# Redesigning a nanobody against a DUF2283 protein

The target is a bacterial DUF2283 domain-containing protein.

Target sequence: MEAIEYDYIEEADILEIFFERGEATGAVPVAEHVTLRFRREDGRPLSLILENFTYLVQAIEPGPRSFPLTREEWPPELEDSIIKMLTTPPVNQFLKVLTYQESPQAGQAIPIVYVTNSRRFEDILAPAA

Starting nanobody, numbered sequentially along its chain: QVQLVESGGGLVQAGGSLRLSCAASGFTFDFSIMAWYRQAPGKEREWVAAILDGNSRPKYADSVKGRFTISRDNAKNTVYLQMNSLKPEDTAVYYCYVKDTGKYWGQGTQVTVSA

Here is the predicted structure of the unmutated complex.
């Protein structure tokens, strides 16, 4: 089954987004409230877990909340693979990774992420009622 | 094949404690969200607690916060529910739950709390 599937535990406000059936052999915290499950052997994303889901997708001004990537918690040998998964389909349909720099002259950039496409989540949360 | 087997239920007096266990097999335990639900006679099944792998805290229904503790032992492929300060309204069949390729439930274990 290649269609994206969802499992929402409403009372816990946890959404899991399944991209592909399979056995996860790795998981990492991408950011606070955001966990990626994947198959280490071929670098394929299997699911994305969003905690505090309604908070993460709440429309706010002037734009979506963003958070630093928690890269320090990743196995170093997997870092490139994880970044590739986060920045390509299907994961990048739900998360956008950006680079934050304090100023154009700053020497260091910090990767950040936000949850994207709130219209897609409206469909998930608004069953044919 | 995913299997979940609950144990540890029984009769206990109000104010007492029980520890439930859920032995899991047939999926990658270390990376799955595990949850406990309960169902009292004549009521709908209700969520009690969940525990995620990795960096997240366990989560609890308001009715059990401060009294119940969910934990996991990845070496034993087991999730636990420590239930303290039990009340008669905690009387229910307790079910272990996982979402993997589908939604899977254990057979349940009865907890009965007498006044």
């Amino acid at each position: 089954m290649e269609a994206i599937e969802y499992d929402y535990i409403e009372e816990a406000d946890i959404l899991e987004i399944f991209f592909e059936r399979g056995e996860a052999t790795g998981a990492v915290p991408v950011a606070e409230h955001v966990t990626l499950r994947f198959r280490r052997e071929d670098g394929r994303p299997l699911s994305l877990i969003l905690e505090n889901f309604t908070y993460l997708v709440q429309a706010i001004e002037p734009g979506p909340r963003s958070f630093p990537l928690t890269r320090e918690e990743w196995p170093p040998e997997l870092e490139d693979s994880i970044i590739k998964m986060l920045t390509t389909p299907p994961v990048n349909q739900f998360l956008k990774v950006l680079t934050y720099q304090e100023s154009p002259q700053a020497g260091q950039a910090i990767p950040i992420v936000y949850v994207t496409n709130s219209r897609r989540f409206e469909d998930i949360l608004a069953p044919a009622a | 094949q995913v299997q979940l087997v609950e144990s540890g239920g029984g009769l206990v007096q109000a104010g007492g404690s029980l520890r439930l266990s859920c032995a899991a097999s047939g999926f990658t335990f270390d990376f799955s969200i595990m949850a406990w639900y309960r169902q009292a006679p004549g009521k709908e099944r209700e969520w009690v607690a969940a525990i995620l792998d990795g960096n997240s805290r366990p989560k609890y229904a308001d009715s059990v916060k401060g009294r119940f503790t969910i934990s996991r032992d990845n070496a034993k492929n087991t999730v636990y529910l420590q239930m303290n300060s039990l009340k008669p309204e905690d009387t229910a069949v307790y079910y272990c739950y996982v979402k993997d390729t589908g939604k899977y439930w254990g057979q349940g274990t009865q907890v009965t709390v007498s006044a």

All structures and binding effects here are predictions from computer-modelled interfaces, not measurements.

## Leucine 52 to aspartate and serine 56 to asparagine

In the binder's CDR2 loop, Leu52 rests against target Glu51, and Ser56 hydrogen-bonds to it. What happens when they become aspartate and asparagine?

The modelled interface deteriorates, and the starting design remains the baseline. Asp52 puts a negative charge beside the negative Glu51, while Asn56 finds no lasting contact. Repulsion is a likely cause, though the two substitutions cannot be judged separately.

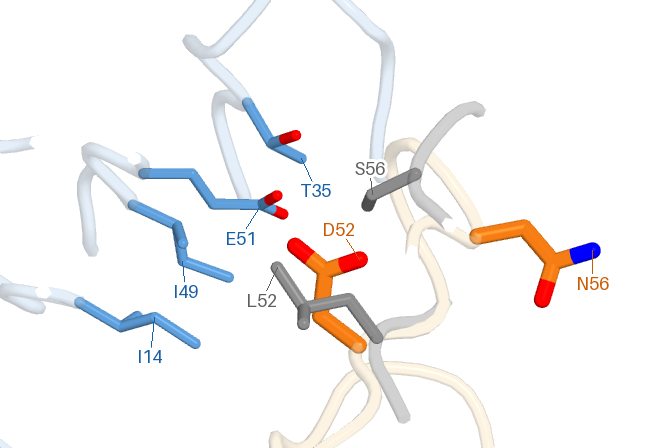
Leucine 52 to aspartate and serine 56 to asparagine near target Glu51, with old side chains gray, new ones orange and target residues blue. Dashes in these pictures mark polar contacts in a single prediction; the text counts only contacts that most of the models share.

## Glycine 54 to proline

Binder Gly54, also in CDR2, has no consistent partner on the target. Does proline make a difference?

The modelled interface improves, making this design the baseline. Pro54 meets target Ala27, although binder Ser56 loses its hydrogen bond to target Glu51. The ring probably helps by adding nonpolar contact and restricting a flexible backbone.

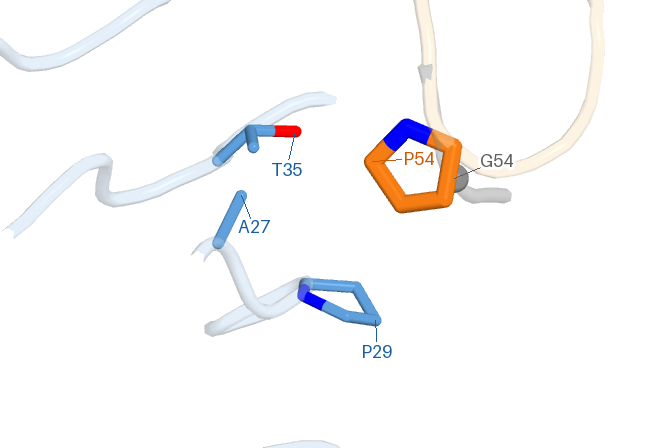
Glycine 54 to proline, with target Ala27, Pro29 and Thr35.

## Phenylalanine 31 to isoleucine and lysine 59 to arginine

Phe31 in CDR1 lies along target Ala24 through Ala27 and Arg37. Lys59 in CDR2 touches target Ile14 and forms a salt bridge with Glu51. How do isoleucine and arginine compare?

The pair is expected to reduce affinity and is dropped. The salt bridge and a backbone hydrogen bond to target Arg37 survive, and binder Asp100 gains a bridge to Arg37. However, Ile31 no longer leans on Arg37, nor Arg59 on Ile14, so either may fit less snugly.

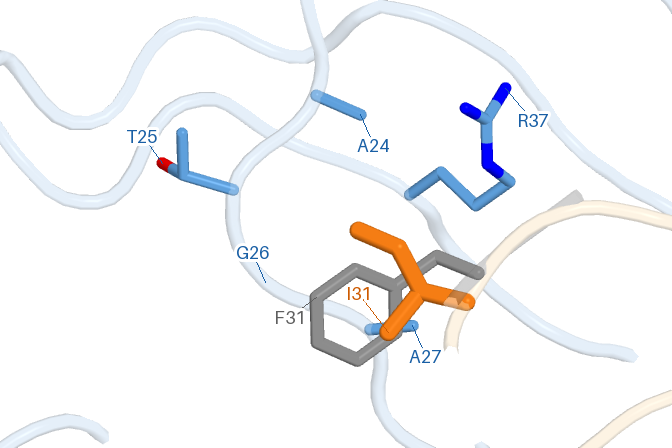
Phenylalanine 31 to isoleucine, with target Ala24 through Ala27 and Arg37.

## Isoleucine 33 to leucine

Ile33 in CDR1 sits against target Glu16 and Ile49. What does its isomer leucine do?

The modelled interface is essentially unchanged, so the baseline stays. Leu33 contacts target Ile14 instead, and binder Phe31 loses its packing against target Arg37. These similar side chains seem to offer comparable fits.

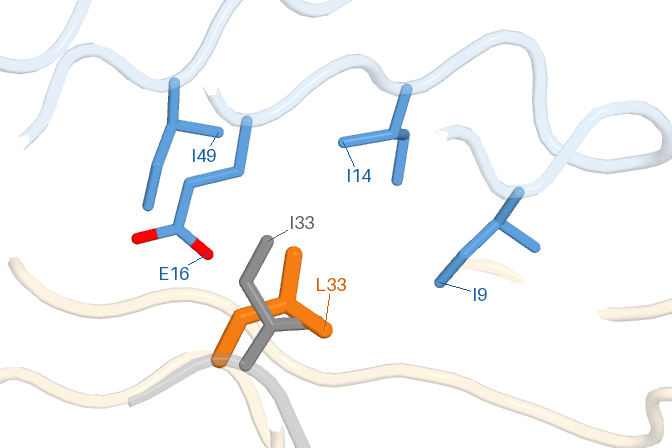
Isoleucine 33 to leucine, among target Ile9, Ile14, Glu16 and Ile49.

## Leucine 52 to alanine

In the baseline, binder Leu52 touches target Ile14 and Glu51. What follows from shortening it to alanine?

The modelled interface deteriorates sharply, and the design is set aside. Ala52 hardly reaches Glu51, binder Arg57 loses a salt bridge to that residue, and binder Lys59 leaves Ile14. New polar contacts elsewhere do not compensate, suggesting that nonpolar bulk here supports the surrounding interactions.

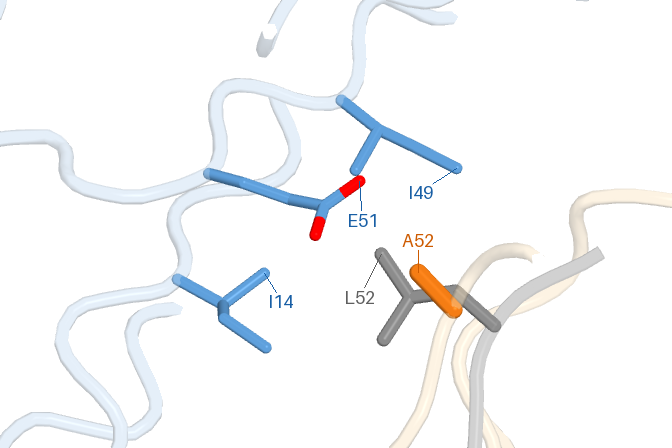
Leucine 52 to alanine, with target Ile14, Ile49 and Glu51.

## Leucine 52 to isoleucine

Isoleucine matches leucine in size but branches nearer the backbone. How does it fare in binder Leu52's place, against target Ile14 and Glu51?

This substitution is expected to enhance affinity and joins the baseline. Ile52 keeps both contacts and adds target Ile49. Its shape apparently suits this largely nonpolar patch better.

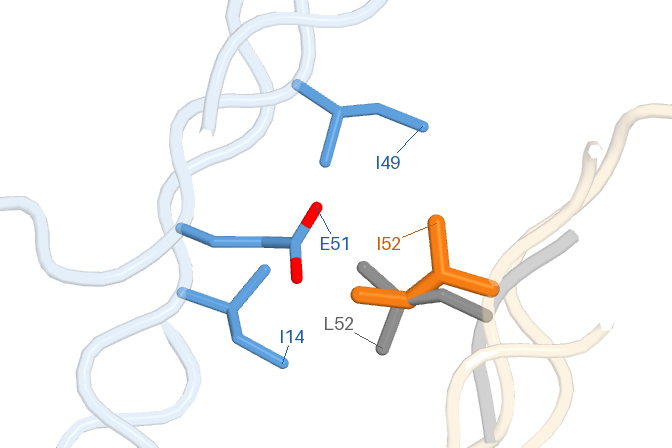
Leucine 52 to isoleucine, with target Ile14, Ile49 and Glu51.

## Serine 32 to alanine and isoleucine 33 to leucine

In CDR1, Ser32 only grazes target Arg37, while Ile33 contacts target Ile49. What if they become alanine and leucine together?

The modelled interface improves, and both substitutions are carried forward. Their own contacts stay the same and do not explain the gain. Elsewhere, binder Lys103 gains a salt bridge to target Asp7, and binder Ile52 leaves target Ile14. Leu33 alone is neutral on an earlier baseline, but that different setting prevents crediting Ala32.

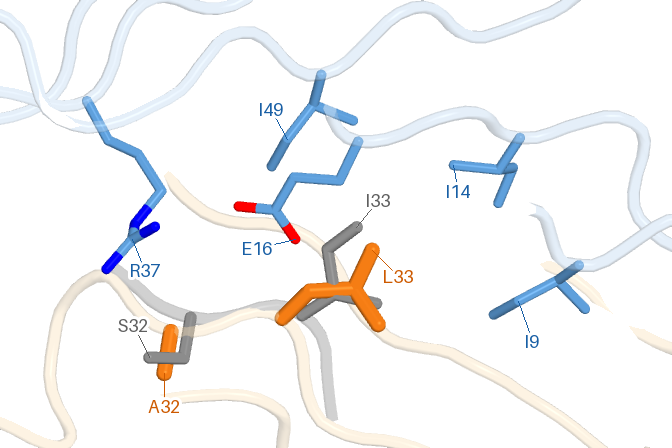
Serine 32 to alanine and isoleucine 33 to leucine, with target residues including Arg37 and Ile49.

## Threonine 101 to aspartate

Thr101 in CDR3 brushes target Arg21. Does a negatively charged aspartate beside that arginine matter?

Predicted affinity stays about level, and the baseline keeps threonine. Asp101 rests against Arg21 without forming a salt bridge, which may be why the opposite charges bring no benefit.

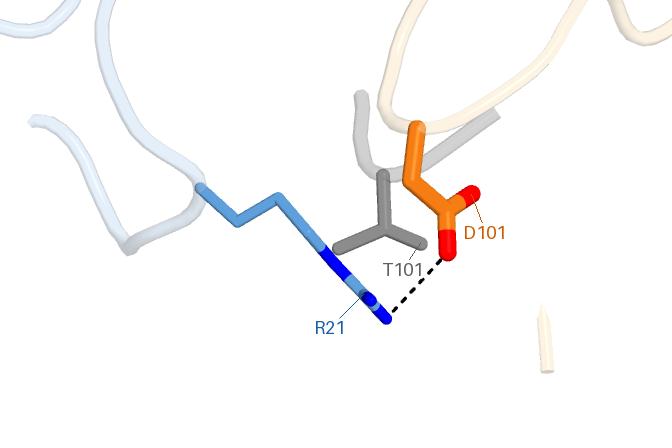
Threonine 101 to aspartate, beside target Arg21.

## Lysine 99 to serine

Lys99 in CDR3 forms a salt bridge with target Glu5 and lies against Asp7 and Phe18. How does the much smaller serine do?

The modelled interface holds roughly steady, and the baseline is unchanged. Ser99 still touches Phe18 and hydrogen-bonds to target Asp7 and Arg21, while binder Asp100 gains polar links to target Arg21 and Arg37. These plausibly offset the lost bridge.

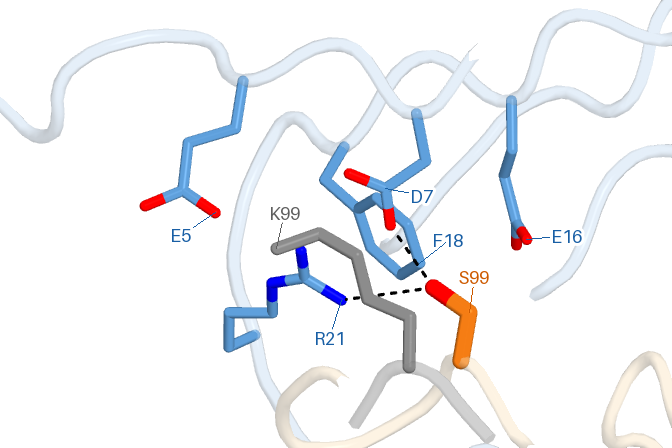
Lysine 99 to serine, with target Glu5, Asp7, Phe18 and Arg21.

## Lysine 99 to serine and threonine 101 to aspartate

Binder Lys99 still engages target Glu5, Asp7 and Phe18, and binder Thr101 skims target Arg21. What happens when the two preceding substitutions are combined?

Together they are expected to reduce affinity greatly, so neither is kept. Ser99 now hydrogen-bonds to target Glu16, Asp101 touches target Arg21 and Gly22, and binder Pro54 loses target Ala27 and Val28. The nanobody may settle differently, a reminder that individually neutral substitutions need not be neutral together.

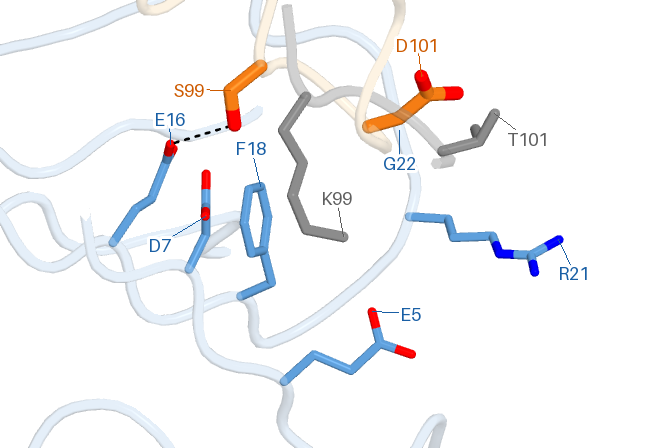
Lysine 99 to serine and threonine 101 to aspartate, with target residues including Glu16, Arg21 and Gly22.

## Arginine 57 to asparagine

Arg57 in CDR2 hydrogen-bonds to target Thr35 and forms a salt bridge with Glu51. What is the effect of asparagine?

The modelled interface deteriorates markedly, and arginine stays. Shorter and uncharged, Asn57 loses both interactions and scarcely reaches Glu51, while binder Pro54 parts from target Val28 and Pro29. Arginine's reach and charge probably anchor the loop.

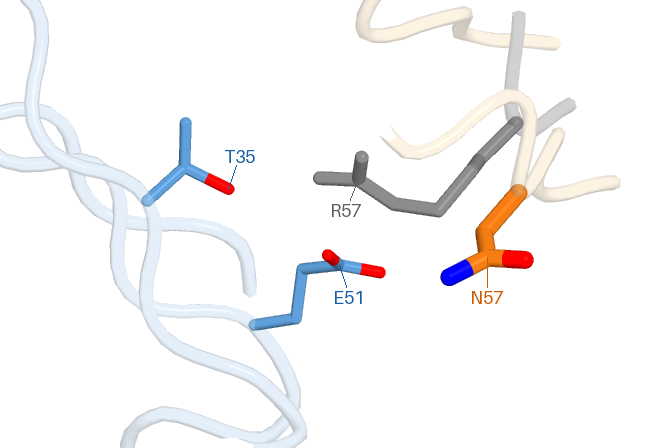
Arginine 57 to asparagine, with target Thr35 and Glu51.

## Proline 54 to leucine and arginine 57 to serine

Binder Pro54 covers target Ala27, Val28 and Pro29, while binder Arg57 holds target Thr35 and Glu51. How do leucine and serine perform there?

This design is expected to reduce affinity and is not adopted. Leu54 has no stable contact, and Ser57 only grazes Glu51. Losing either the ring's fit or arginine's polar interactions could account for the decline.

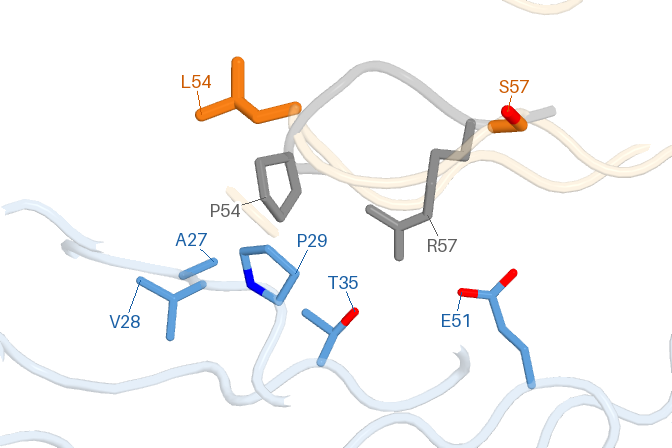
Proline 54 to leucine and arginine 57 to serine, with target Ala27 through Pro29, Thr35 and Glu51.

## Aspartate 100 to serine and threonine 101 to aspartate

In CDR3, Asp100 has no regular target partner, and Thr101 lightly touches target Arg21. What if serine and aspartate replace them, moving the negative charge along by one position?

Predicted affinity is much the same, and the baseline stands. Ser100 just brushes target Phe18, as Asp101 does Arg21. Both seem too loosely engaged to matter in this design.

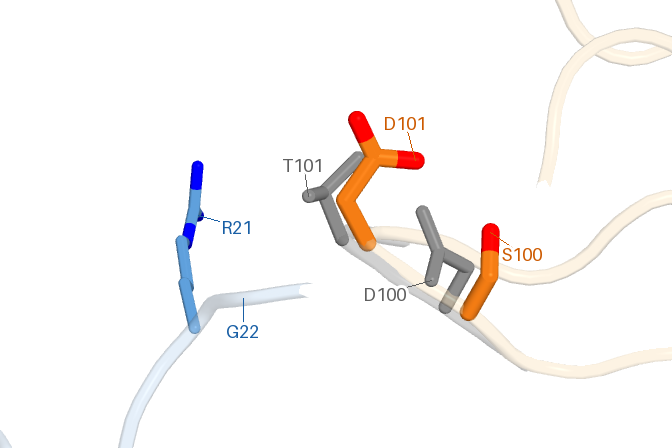
Aspartate 100 to serine and threonine 101 to aspartate, with target Arg21 and Gly22.

## Proline 54 to leucine and aspartate 100 to valine

Binder Pro54 lies on target Ala27 through Pro29, whereas binder Asp100 lacks a lasting contact. What do the nonpolar leucine and valine bring?

The modelled interface deteriorates severely, and the design is discarded. Leu54 again finds no firm partner, Val100 hardly meets target Phe18, and binder Arg57 loses its links to target Thr35 and Glu51. A displaced CDR2 is a plausible cause, though valine may contribute.

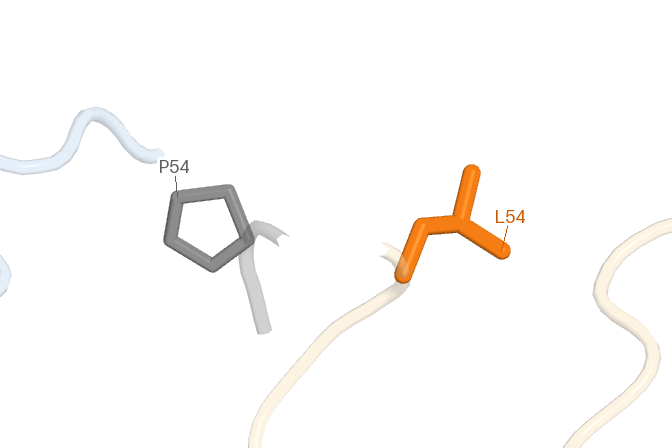
Proline 54 to leucine, with the old binder laid onto the new pose and no target residue close enough to draw.

## Lysine 99 to phenylalanine

Binder Lys99 pairs with the charge of target Glu5 and touches Asp7 and Phe18. How does an uncharged aromatic ring compare?

Phenylalanine is expected to enhance affinity and enters the baseline. Phe99 rests against all three residues. Binder Tyr97 gains packing against Asp7 and binder Thr101 hydrogen-bonds to target Arg21, although the salt bridges from binder positions 99 and 103 disappear. Since serine alone is also tolerated, the charge appears dispensable, and the ring's broad surface probably supplies the gain.

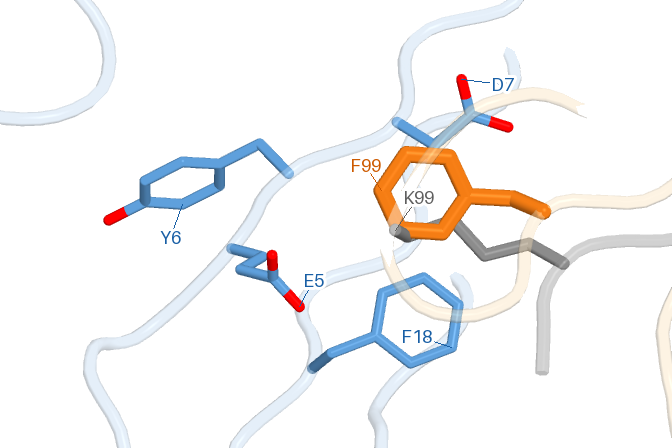
Lysine 99 to phenylalanine, with target Glu5, Tyr6, Asp7 and Phe18.

## Proline 54 to isoleucine and tyrosine 97 to arginine

Binder Pro54 contacts target Ala27 through Pro29, and Tyr97 in CDR3 both touches and hydrogen-bonds to target Asp7. What happens with isoleucine and arginine?

The modelled interface deteriorates greatly, leaving the baseline in place. Ile54 keeps proline's partners and adds target Thr35, and Arg97 forms a salt bridge with Asp7, so the local contacts explain little. Elsewhere, binder Leu33 loses target Ile49 and binder Thr101 loses its hydrogen bond to target Arg21, perhaps reflecting a poorer overall fit.

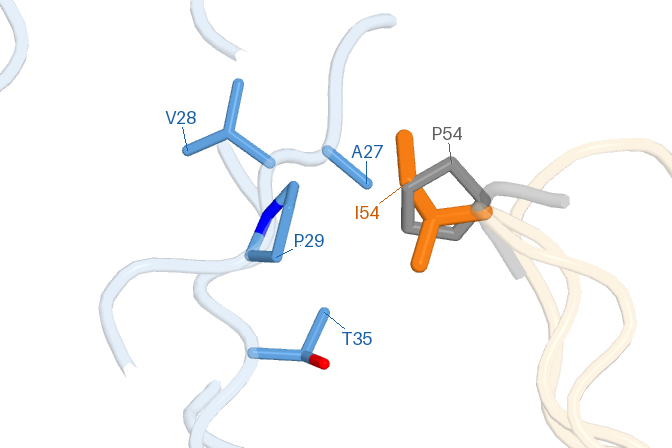
Proline 54 to isoleucine, with target Ala27, Val28, Pro29 and Thr35.

## What the predictions favor

The best design combines serine 32 to alanine, isoleucine 33 to leucine, leucine 52 to isoleucine, glycine 54 to proline and lysine 99 to phenylalanine. Its interface is modelled with confidence and is far better than the starting one.

Its sequence: QVQLVESGGGLVQAGGSLRLSCAASGFTFDFALMAWYRQAPGKEREWVAAIIDPNSRPKYADSVKGRFTISRDNAKNTVYLQMNSLKPEDTAVYYCYVFDTGKYWGQGTQVTVSA

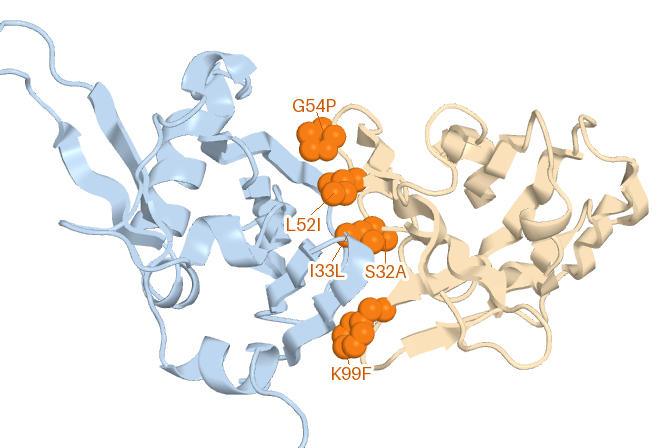
The whole final complex, with the target pale blue, the binder pale orange and side chains that differ from the start as orange spheres.

In CDR2, the predictions favor closely fitting nonpolar residues beside long, positive ones. Binder Ile52 sits against target Ile49 and Glu51, Pro54 covers target Ala27 through Pro29, and binder Arg57 and Lys59 both form salt bridges with Glu51.

Aromatic residues carry much of the remaining modelled interface. Binder Phe31 lies along target Ala24 through Ala27, framework Trp47 meets target Ile9, Glu11 and Ala12, and binder Tyr97 and Phe99 cover the area around target Asp7. Of these, only Phe99 is tested by a single substitution. Binder Ala32 and Leu33 are favored as a pair.

The predictions argue against shrinking binder position 52 or giving up Arg57. Designs with aspartate at 52 or a replacement for Pro54 also fare worse, though always alongside another substitution. An opposite charge near a target residue is no guarantee of a gain, and substitutions tolerated separately need checking together.